Mutating a minibinder against the Tse2 toxin domain

An isoleucine on one strand of the target lies against three side chains of the starting binder at once: a leucine, an isoleucine and a phenylalanine. The target is a Tse2 ADP-ribosyltransferase toxin domain-containing protein from Pseudomonadota, possibly just one domain of it, and the binder is a 65-residue minibinder. None of these binders has been made or tested; all structures and binding effects are predictions.

Target sequence: MFPMEFYILPEELFRLGNSTSPKLANVRARDVDIIEINGIKVIIANGKGISVFDKVGINESPMTGWAWRFAPNTRPPVGLKMVQDKPHHYCISPACNMPVDKYKGLLEEMALIATRVFKKEGKFA

Starting binder: MTPEERRRVKEAMKEIIRYLREINRKNLDSPATREFIALFMTANSSPSQVARLLAAIERAKRENQ

A model of the two together, with the target as the first chain:
């Protein structure tokens, strides 16, 4: 039953990025919900976050780019959790409300544990 | 968490966000308001933490009247 939460990666997961980065810290407005408090942008811990996919999800995607892999049983940095909101898709979510800059810093830490594995040319037609 | 608990948490979070926006809009400031904001900054969306936030909001509302 979704959503499901994990504090370790339950399977290998993939992120499409460029040749040098999984682009985890490239947080867009649609990725998270934000409220400003005293001039500080704060992300609401509600299960939204940067997307990653299992092998089925990455293979089904029409997107192109470099695939970056996270090994199963990897622990995200403290302050992040994995939320599976539907089959083959996970969000790397804040475990608690936090400033956007802190969330981006944790995502930069998580990016360091990814390995670039192949270039995805698109979905086979 | 049961579907009913999930619904109640979702509705409570809407109220919490609504009051945060009111604090911003009206520049509300008081000891209870600062306490509520501090609690929010480290909270998650669990039923127990959402209940704590709602209680903090009620204290802040009384001080901001």
């Amino acid at each position: 039953m979704f959503p499901m939460e994990f504090y370790i990666l339950p399977e290998e997961l993939f992120r499409l990025g460029n040749s040098t980065s999984p682009k985890l810290a490239n947080v867009r407005a649609r990725d998270v919900d934000i409220i400003e408090i005293n001039g500080i942008k704060v992300i609401i811990a509600n299960g939204k976050g940067i997307s990653v996919f299992d092998k089925v999800g990455i293979n089904e995607s029409p997107m192109t780019g470099w695939a970056w892999r996270f090994a199963p049983n990897t622990r995200p940095p403290v302050g992040l959790k994995m939320v599976q909101d539907k089959p083959h898709h996970y969000c790397i979510s804040p475990a608690c409300n936090m400033p956007v800059d802190k969330y981006k810093g944790l995502l930069e830490e998580m990016a360091l544990i990814a390995t670039r594995v192949f270039k995805k040319e698109g979905k086979f037609a | 968490m049961t579907p009913e608990e999930r619904r109640r948490v979702k509705e409570a979070m809407k109220e919490i966000i609504r009051y945060l926006r009111e604090i911003n809009r009206k520049n509300l400031d008081s000891p209870a308001t600062r306490e509520f904001i501090a609690l929010f900054m480290t909270a998650n969306s669990s039923p127990s933490q959402v209940a704590r936030l709602l209680a903090a909001i009620e204290r802040a509302k009384r001080e901001n009247q």

Each mutant is built on the baseline, the best design so far, and compared with it. Mutations are always in the binder, and target residues are labelled as such.

Q: M41, in helix 2, rests against target V42 and P99. Is predicted binding increased, decreased or unchanged by M41R?

A: Greatly decreased. The arginine only grazes target I37, I40, N97 and M98. A charged group is probably a poor substitute for methionine on this nonpolar patch.

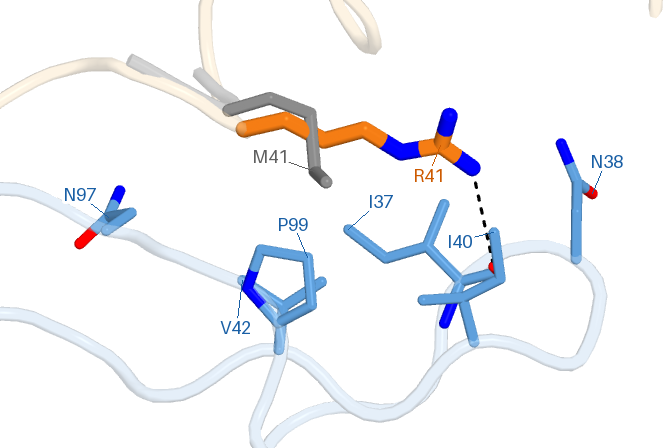
M41R near target I37, V42, N97 and P99, with the old side chain gray, the new one orange and target residues blue. Only one of the repeated predictions is pictured each time, with dashes for its possible hydrogen bonds; a bond that most other predictions lack is treated as absent in the text.

Q: N24, in helix 1, hydrogen-bonds to the backbone of target E36. How does predicted affinity respond to N24D?

A: It falls. D24 makes no lasting contact. Aspartate lacks the amide's hydrogen-bond donor, which may matter in a baseline that uses this bond.

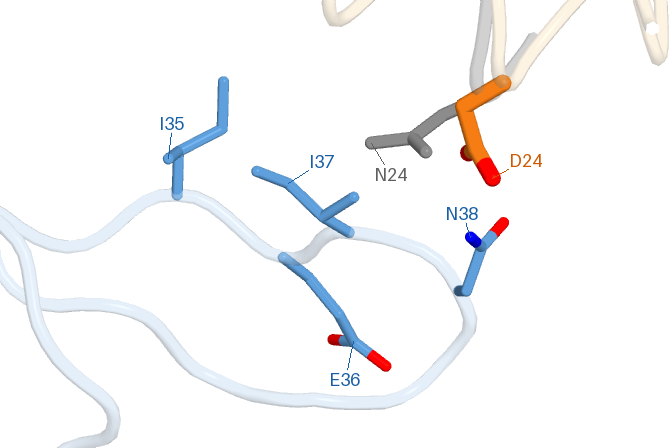
N24D beside target I35, E36, I37 and N38.

Q: D29 sits in a loop and has no stable contact with the target. Is D29N predicted to outperform the baseline at binding?

A: No, they perform alike. The asparagine also stays clear, so the charge here seems to matter little.

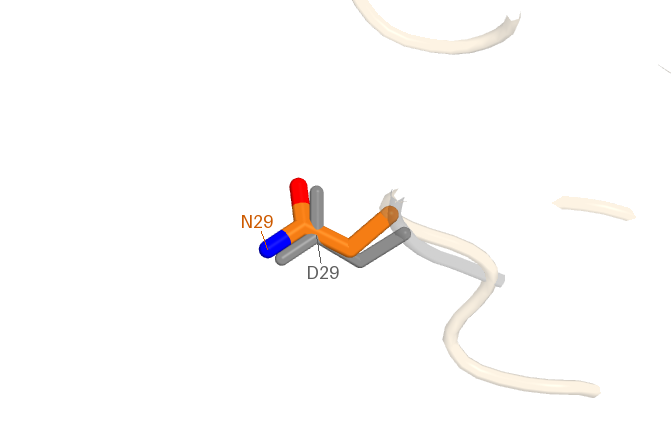
D29N, with no target residue near enough to show.

Q: In helix 1, R6 touches target P3, and L20 lies against target I35 and I37. How should the predicted effect of R6M with L20R on binding be classified?

A: As a large decrease. M6 leaves target P3, and R20 keeps only target I37. Some contacts form elsewhere, but binder N24, I37 and F40 each lose one. Placing a charge among isoleucines is a plausible cause, although neither mutation is tried alone.

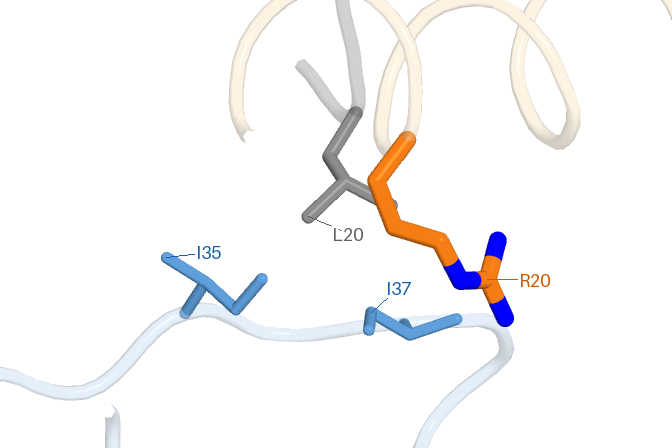
L20R beside target I35 and I37.

Q: F40, in helix 2, contacts target I35, I37 and N97, and its backbone hydrogen-bonds to that asparagine. What does F40Y do to predicted affinity?

A: It falls sharply. Tyrosine adds a hydrogen bond to target N97 but loses target I35, and binder S45 loses its bond to target A45. Accommodating the hydroxyl may pull the ring out of its hydrophobic seat.

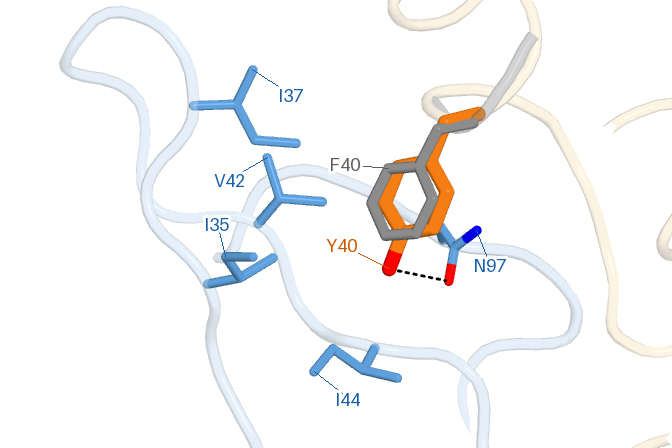
F40Y among target I35, I37, V42, I44 and N97.

Q: F36, in helix 2, has no lasting target contact, while loop residue S45 hydrogen-bonds to the backbone of target A45. Is F36L with S45D expected to bind better than the baseline?

A: Yes, and this mutant becomes the baseline. L36 stays off the target, D45 rests on target A45 near the like charge of target E5, and binder I17 and R21 now reach target I35. The added packing may explain the gain, but neither mutation can be credited alone.

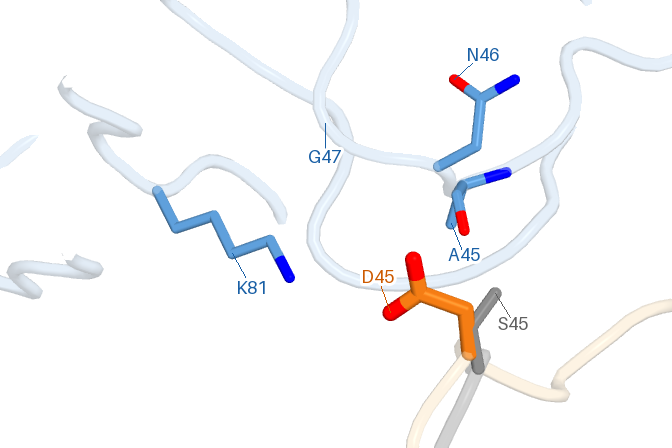
S45D near target A45, N46, G47 and K81.

Q: E11, in helix 1, does not engage the target. Does E11R leave predicted binding increased, decreased or unchanged?

A: Essentially unchanged. R11 finds no partner either, which is probably why the charge reversal is tolerated.

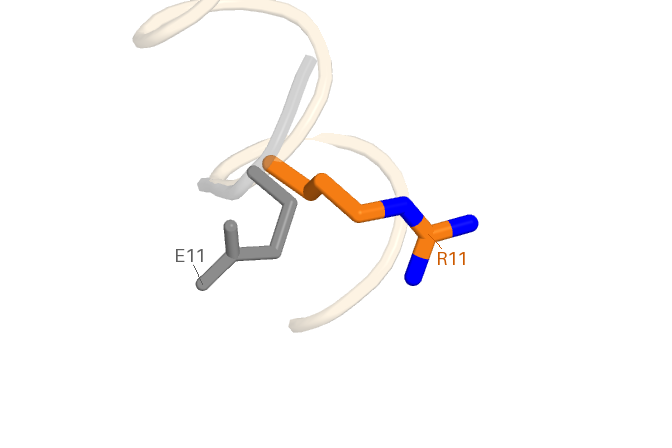
E11R, with no target residue in range.

Q: Loop residue N27 makes no persistent target contact. What change in predicted affinity follows N27K?

A: It holds steady. The lysine also stays free of the target, and D45 slips off target A45 at no evident cost.

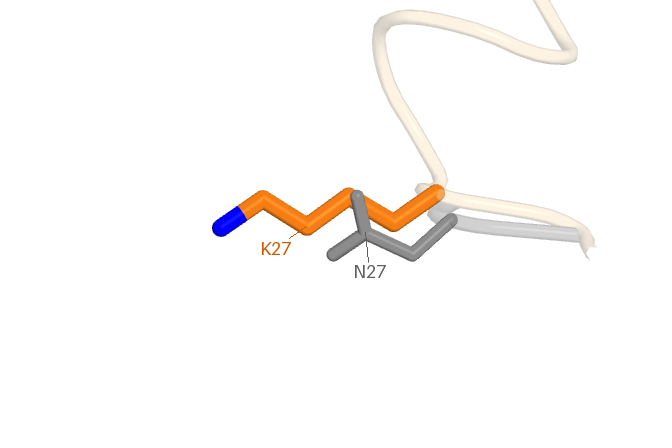
N27K, with no target residue close by.

Q: M13, in helix 1, brushes target I44, and M41 sits against target V42. Does M13R with M41S beat the baseline in predicted binding?

A: No, it underperforms by a wide margin. R13 settles against target I44 and N46, but S41 merely skims target N97 and M98. Binder A43 loses a hydrogen bond to target N97, and D45 leaves target A45. Given M41R, losing methionine is the likelier cause, though M13R may contribute.

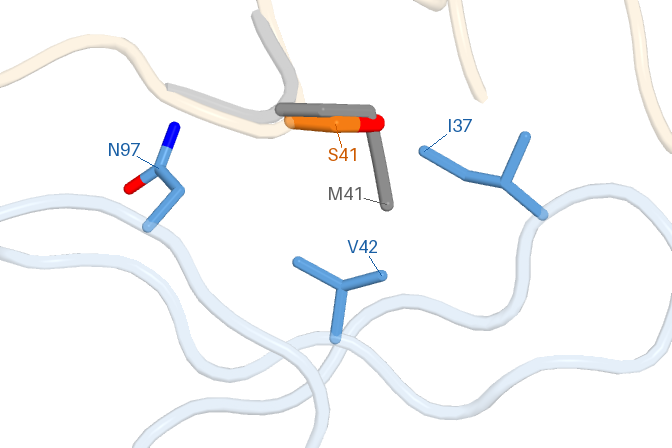
M41S near target I37, V42 and N97.

Q: D45 touches target A45 and lies near the negative charge of target E5. Is predicted binding increased, decreased or unchanged by D45Q?

A: Increased, so Q45 joins L36 in the baseline. Glutamine hydrogen-bonds to the backbone of target A45 and lies against target A45 and N46. Its neutral amide probably relieves repulsion while supplying a donor that aspartate lacks.

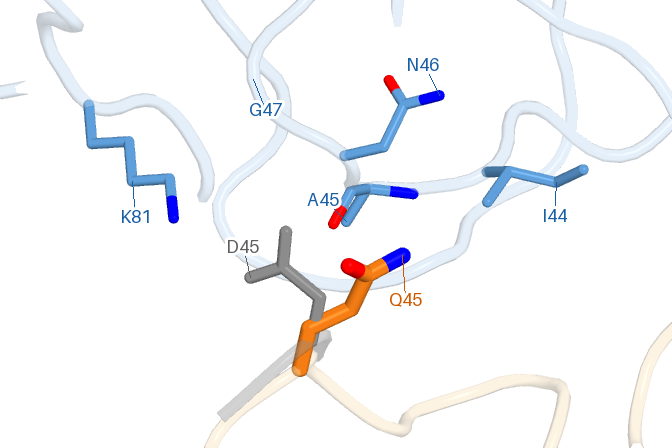
D45Q near target I44, A45, N46, G47 and K81.

Q: Loop residue N44 lightly touches target A95 and C96. How does predicted affinity respond to N44P?

A: It falls steeply. Proline keeps those faint contacts, and N24 and M41 gain others, but the backbone bond between binder A43 and target N97 disappears. The rigid ring likely distorts the loop that presents this bond.

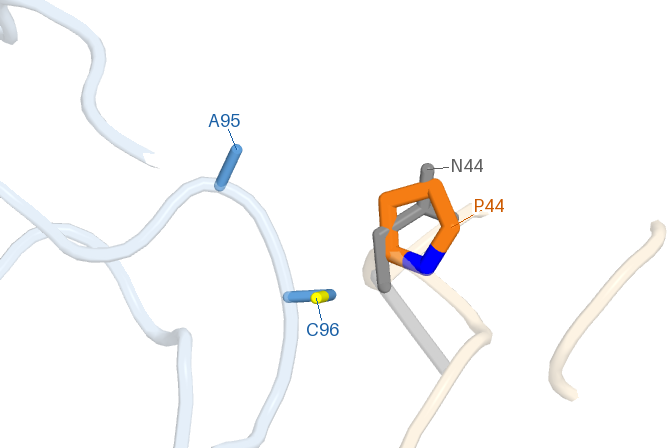
N44P beside target A95 and C96.

Q: In helix 1, R18 has no regular target contact, and N24 now only grazes target E36 and N38. Is R18A with N24D predicted to outperform the baseline?

A: No, they perform alike. A18 stays clear, and D24 brushes target E36, I37 and N38. N24D may cost less than before because this baseline already lacks the N24 hydrogen bond, although compensation by R18A cannot be excluded.

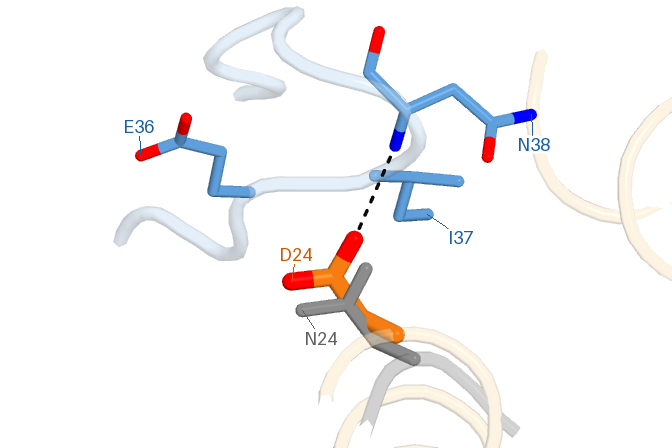
N24D beside target E36, I37 and N38.

Q: Loop residue A43 shares a backbone-to-backbone hydrogen bond with target N97. How should the predicted effect of A43F on binding be classified?

A: As a large decrease. F43 keeps that bond and adds another to target N97, while M41 gains target M98 and R6 loses target P3. These contacts do not readily explain the drop; the bulky ring may strain the loop.

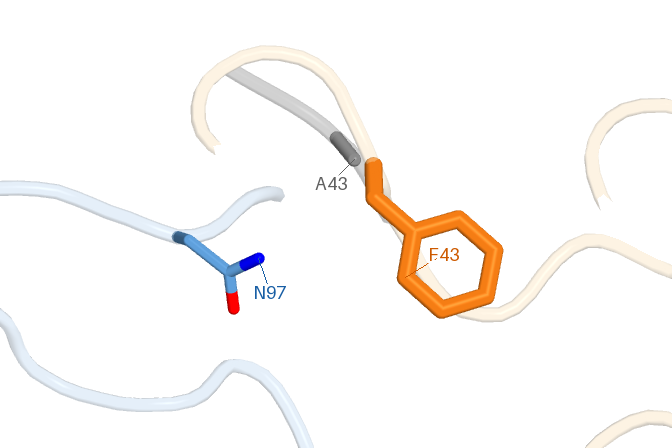
A43F beside target N97.

Q: Q45 lies against target A45 and N46 and bonds to the backbone of the former. What does Q45V do to predicted affinity?

A: It falls a long way. Valine touches both residues but makes no hydrogen bond. That loss, perhaps with the stiffness of a branched side chain in a loop, is the likely reason.

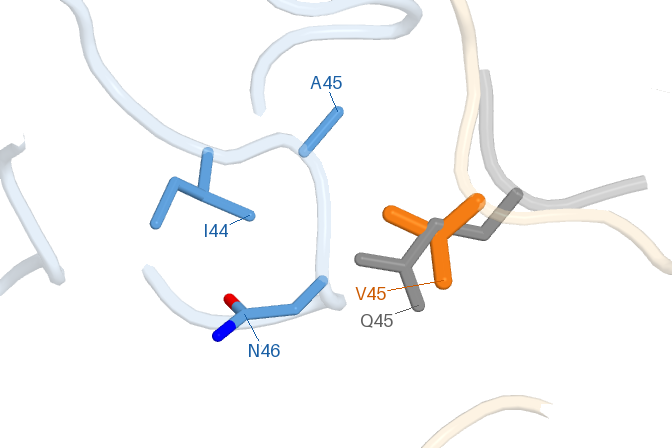
Q45V near target I44, A45 and N46.

Q: T42, in helix 2, skims target C96 and N97, and Q45 engages target A45 and N46. Is T42G with Q45D expected to bind better than the baseline?

A: No, it underperforms. G42 forms a backbone bond with target N97 and M41 reaches target P99, but D45 gives up the glutamine's contacts and returns a negative charge near target E5. Undoing D45Q probably accounts for the loss.

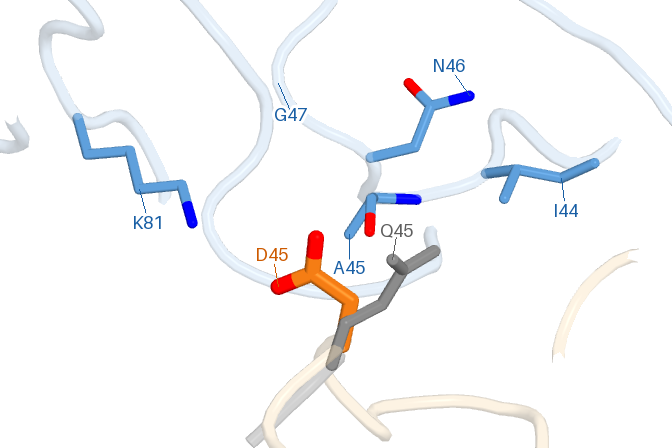
Q45D near target I44, A45, N46, G47 and K81.

Q: T42 lightly contacts target C96 and N97, while Q49, in helix 3, has no stable target partner. Is predicted binding increased, decreased or unchanged by T42G with Q49A?

A: About unchanged, so the baseline stays. A49 remains clear, G42 again bonds to target N97, N24 bonds to the backbone of target N38, and M41 adds target M98 and P99. The extra contacts bring no net gain, and the result further implicates Q45D in the previous mutant.

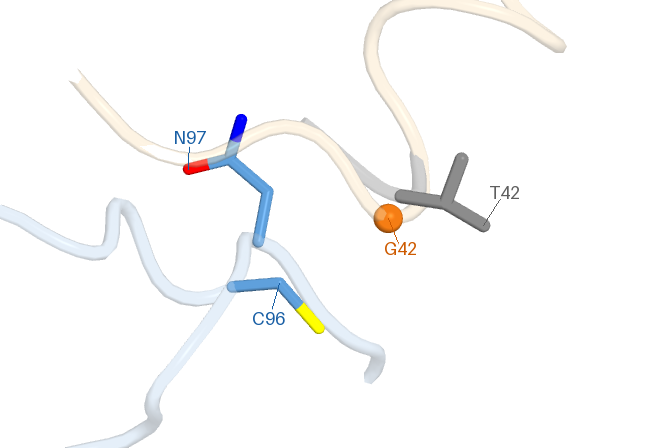
T42G beside target C96 and N97.

Q: N24 brushes target E36 and N38, and Q45 holds target A45 and N46. What change in predicted affinity follows N24D with Q45D?

A: It falls. D24 keeps the same faint contacts, while D45 again trades the glutamine's interactions for a like charge near target E5. Position 45 is the more probable cause.

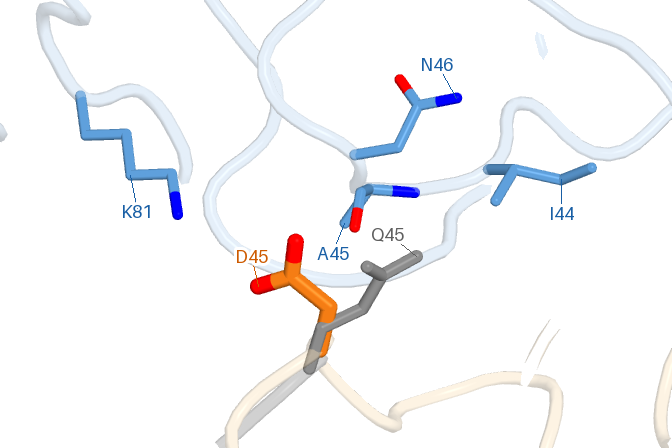
Q45D near target I44, A45, N46 and K81.

Q: R21, in helix 1, leans on target I35. Does R21K outperform the baseline in predicted binding?

A: No, they perform alike. Lysine hardly reaches target I35, suggesting that this contact contributes little.

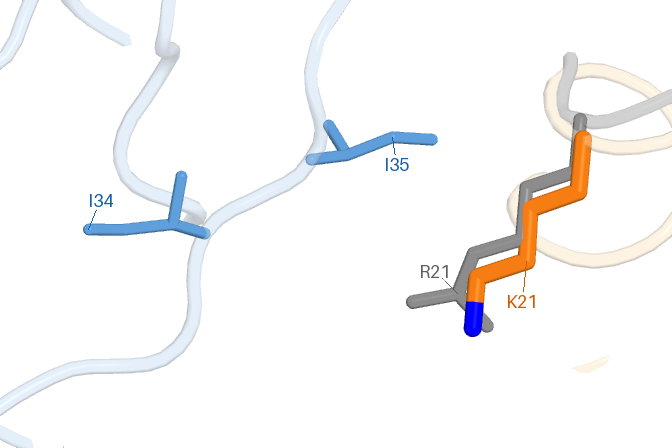
R21K beside target I34 and I35.

The best design overall is the baseline established by D45Q. It differs from the start by F36L and S45Q, has a confidently modelled interface, and is predicted to bind far better.

Final binder: MTPEERRRVKEAMKEIIRYLREINRKNLDSPATRELIALFMTANQSPSQVARLLAAIERAKRENQ

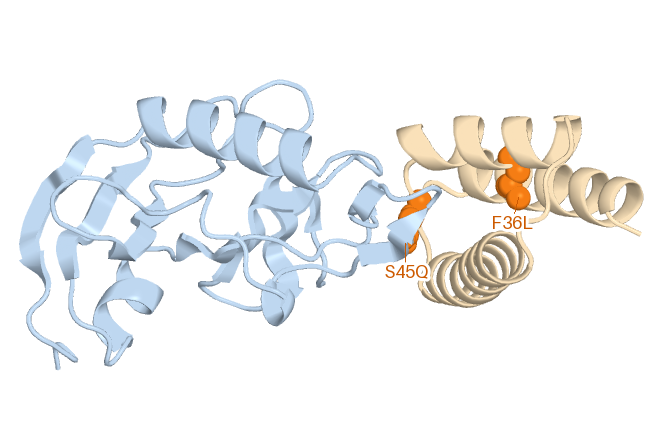
The final complex, with the target pale blue, the binder pale orange and the side chains changed from the start as orange spheres.

The predictions favor a hydrophobic face against the target's I35, I37, V42 and I44, supplied by binder I17, L20, I37, F40 and M41. The clearest evidence is for phenylalanine at 40 and methionine at 41; support for leucine at 20 comes only from a double mutant. In the adjoining binder loop, they favor a small alanine at 43 with its backbone bonded to target N97, and a neutral glutamine at 45 that can bond to the backbone of target A45.

They disfavor charged or polar replacements on the hydrophobic face, a bulky ring at 43, proline at 44, and valine or aspartate in place of Q45. Asparagine is the safer choice at 24, while the changes tried at binder positions 11, 21, 27 and 29 make little predicted difference.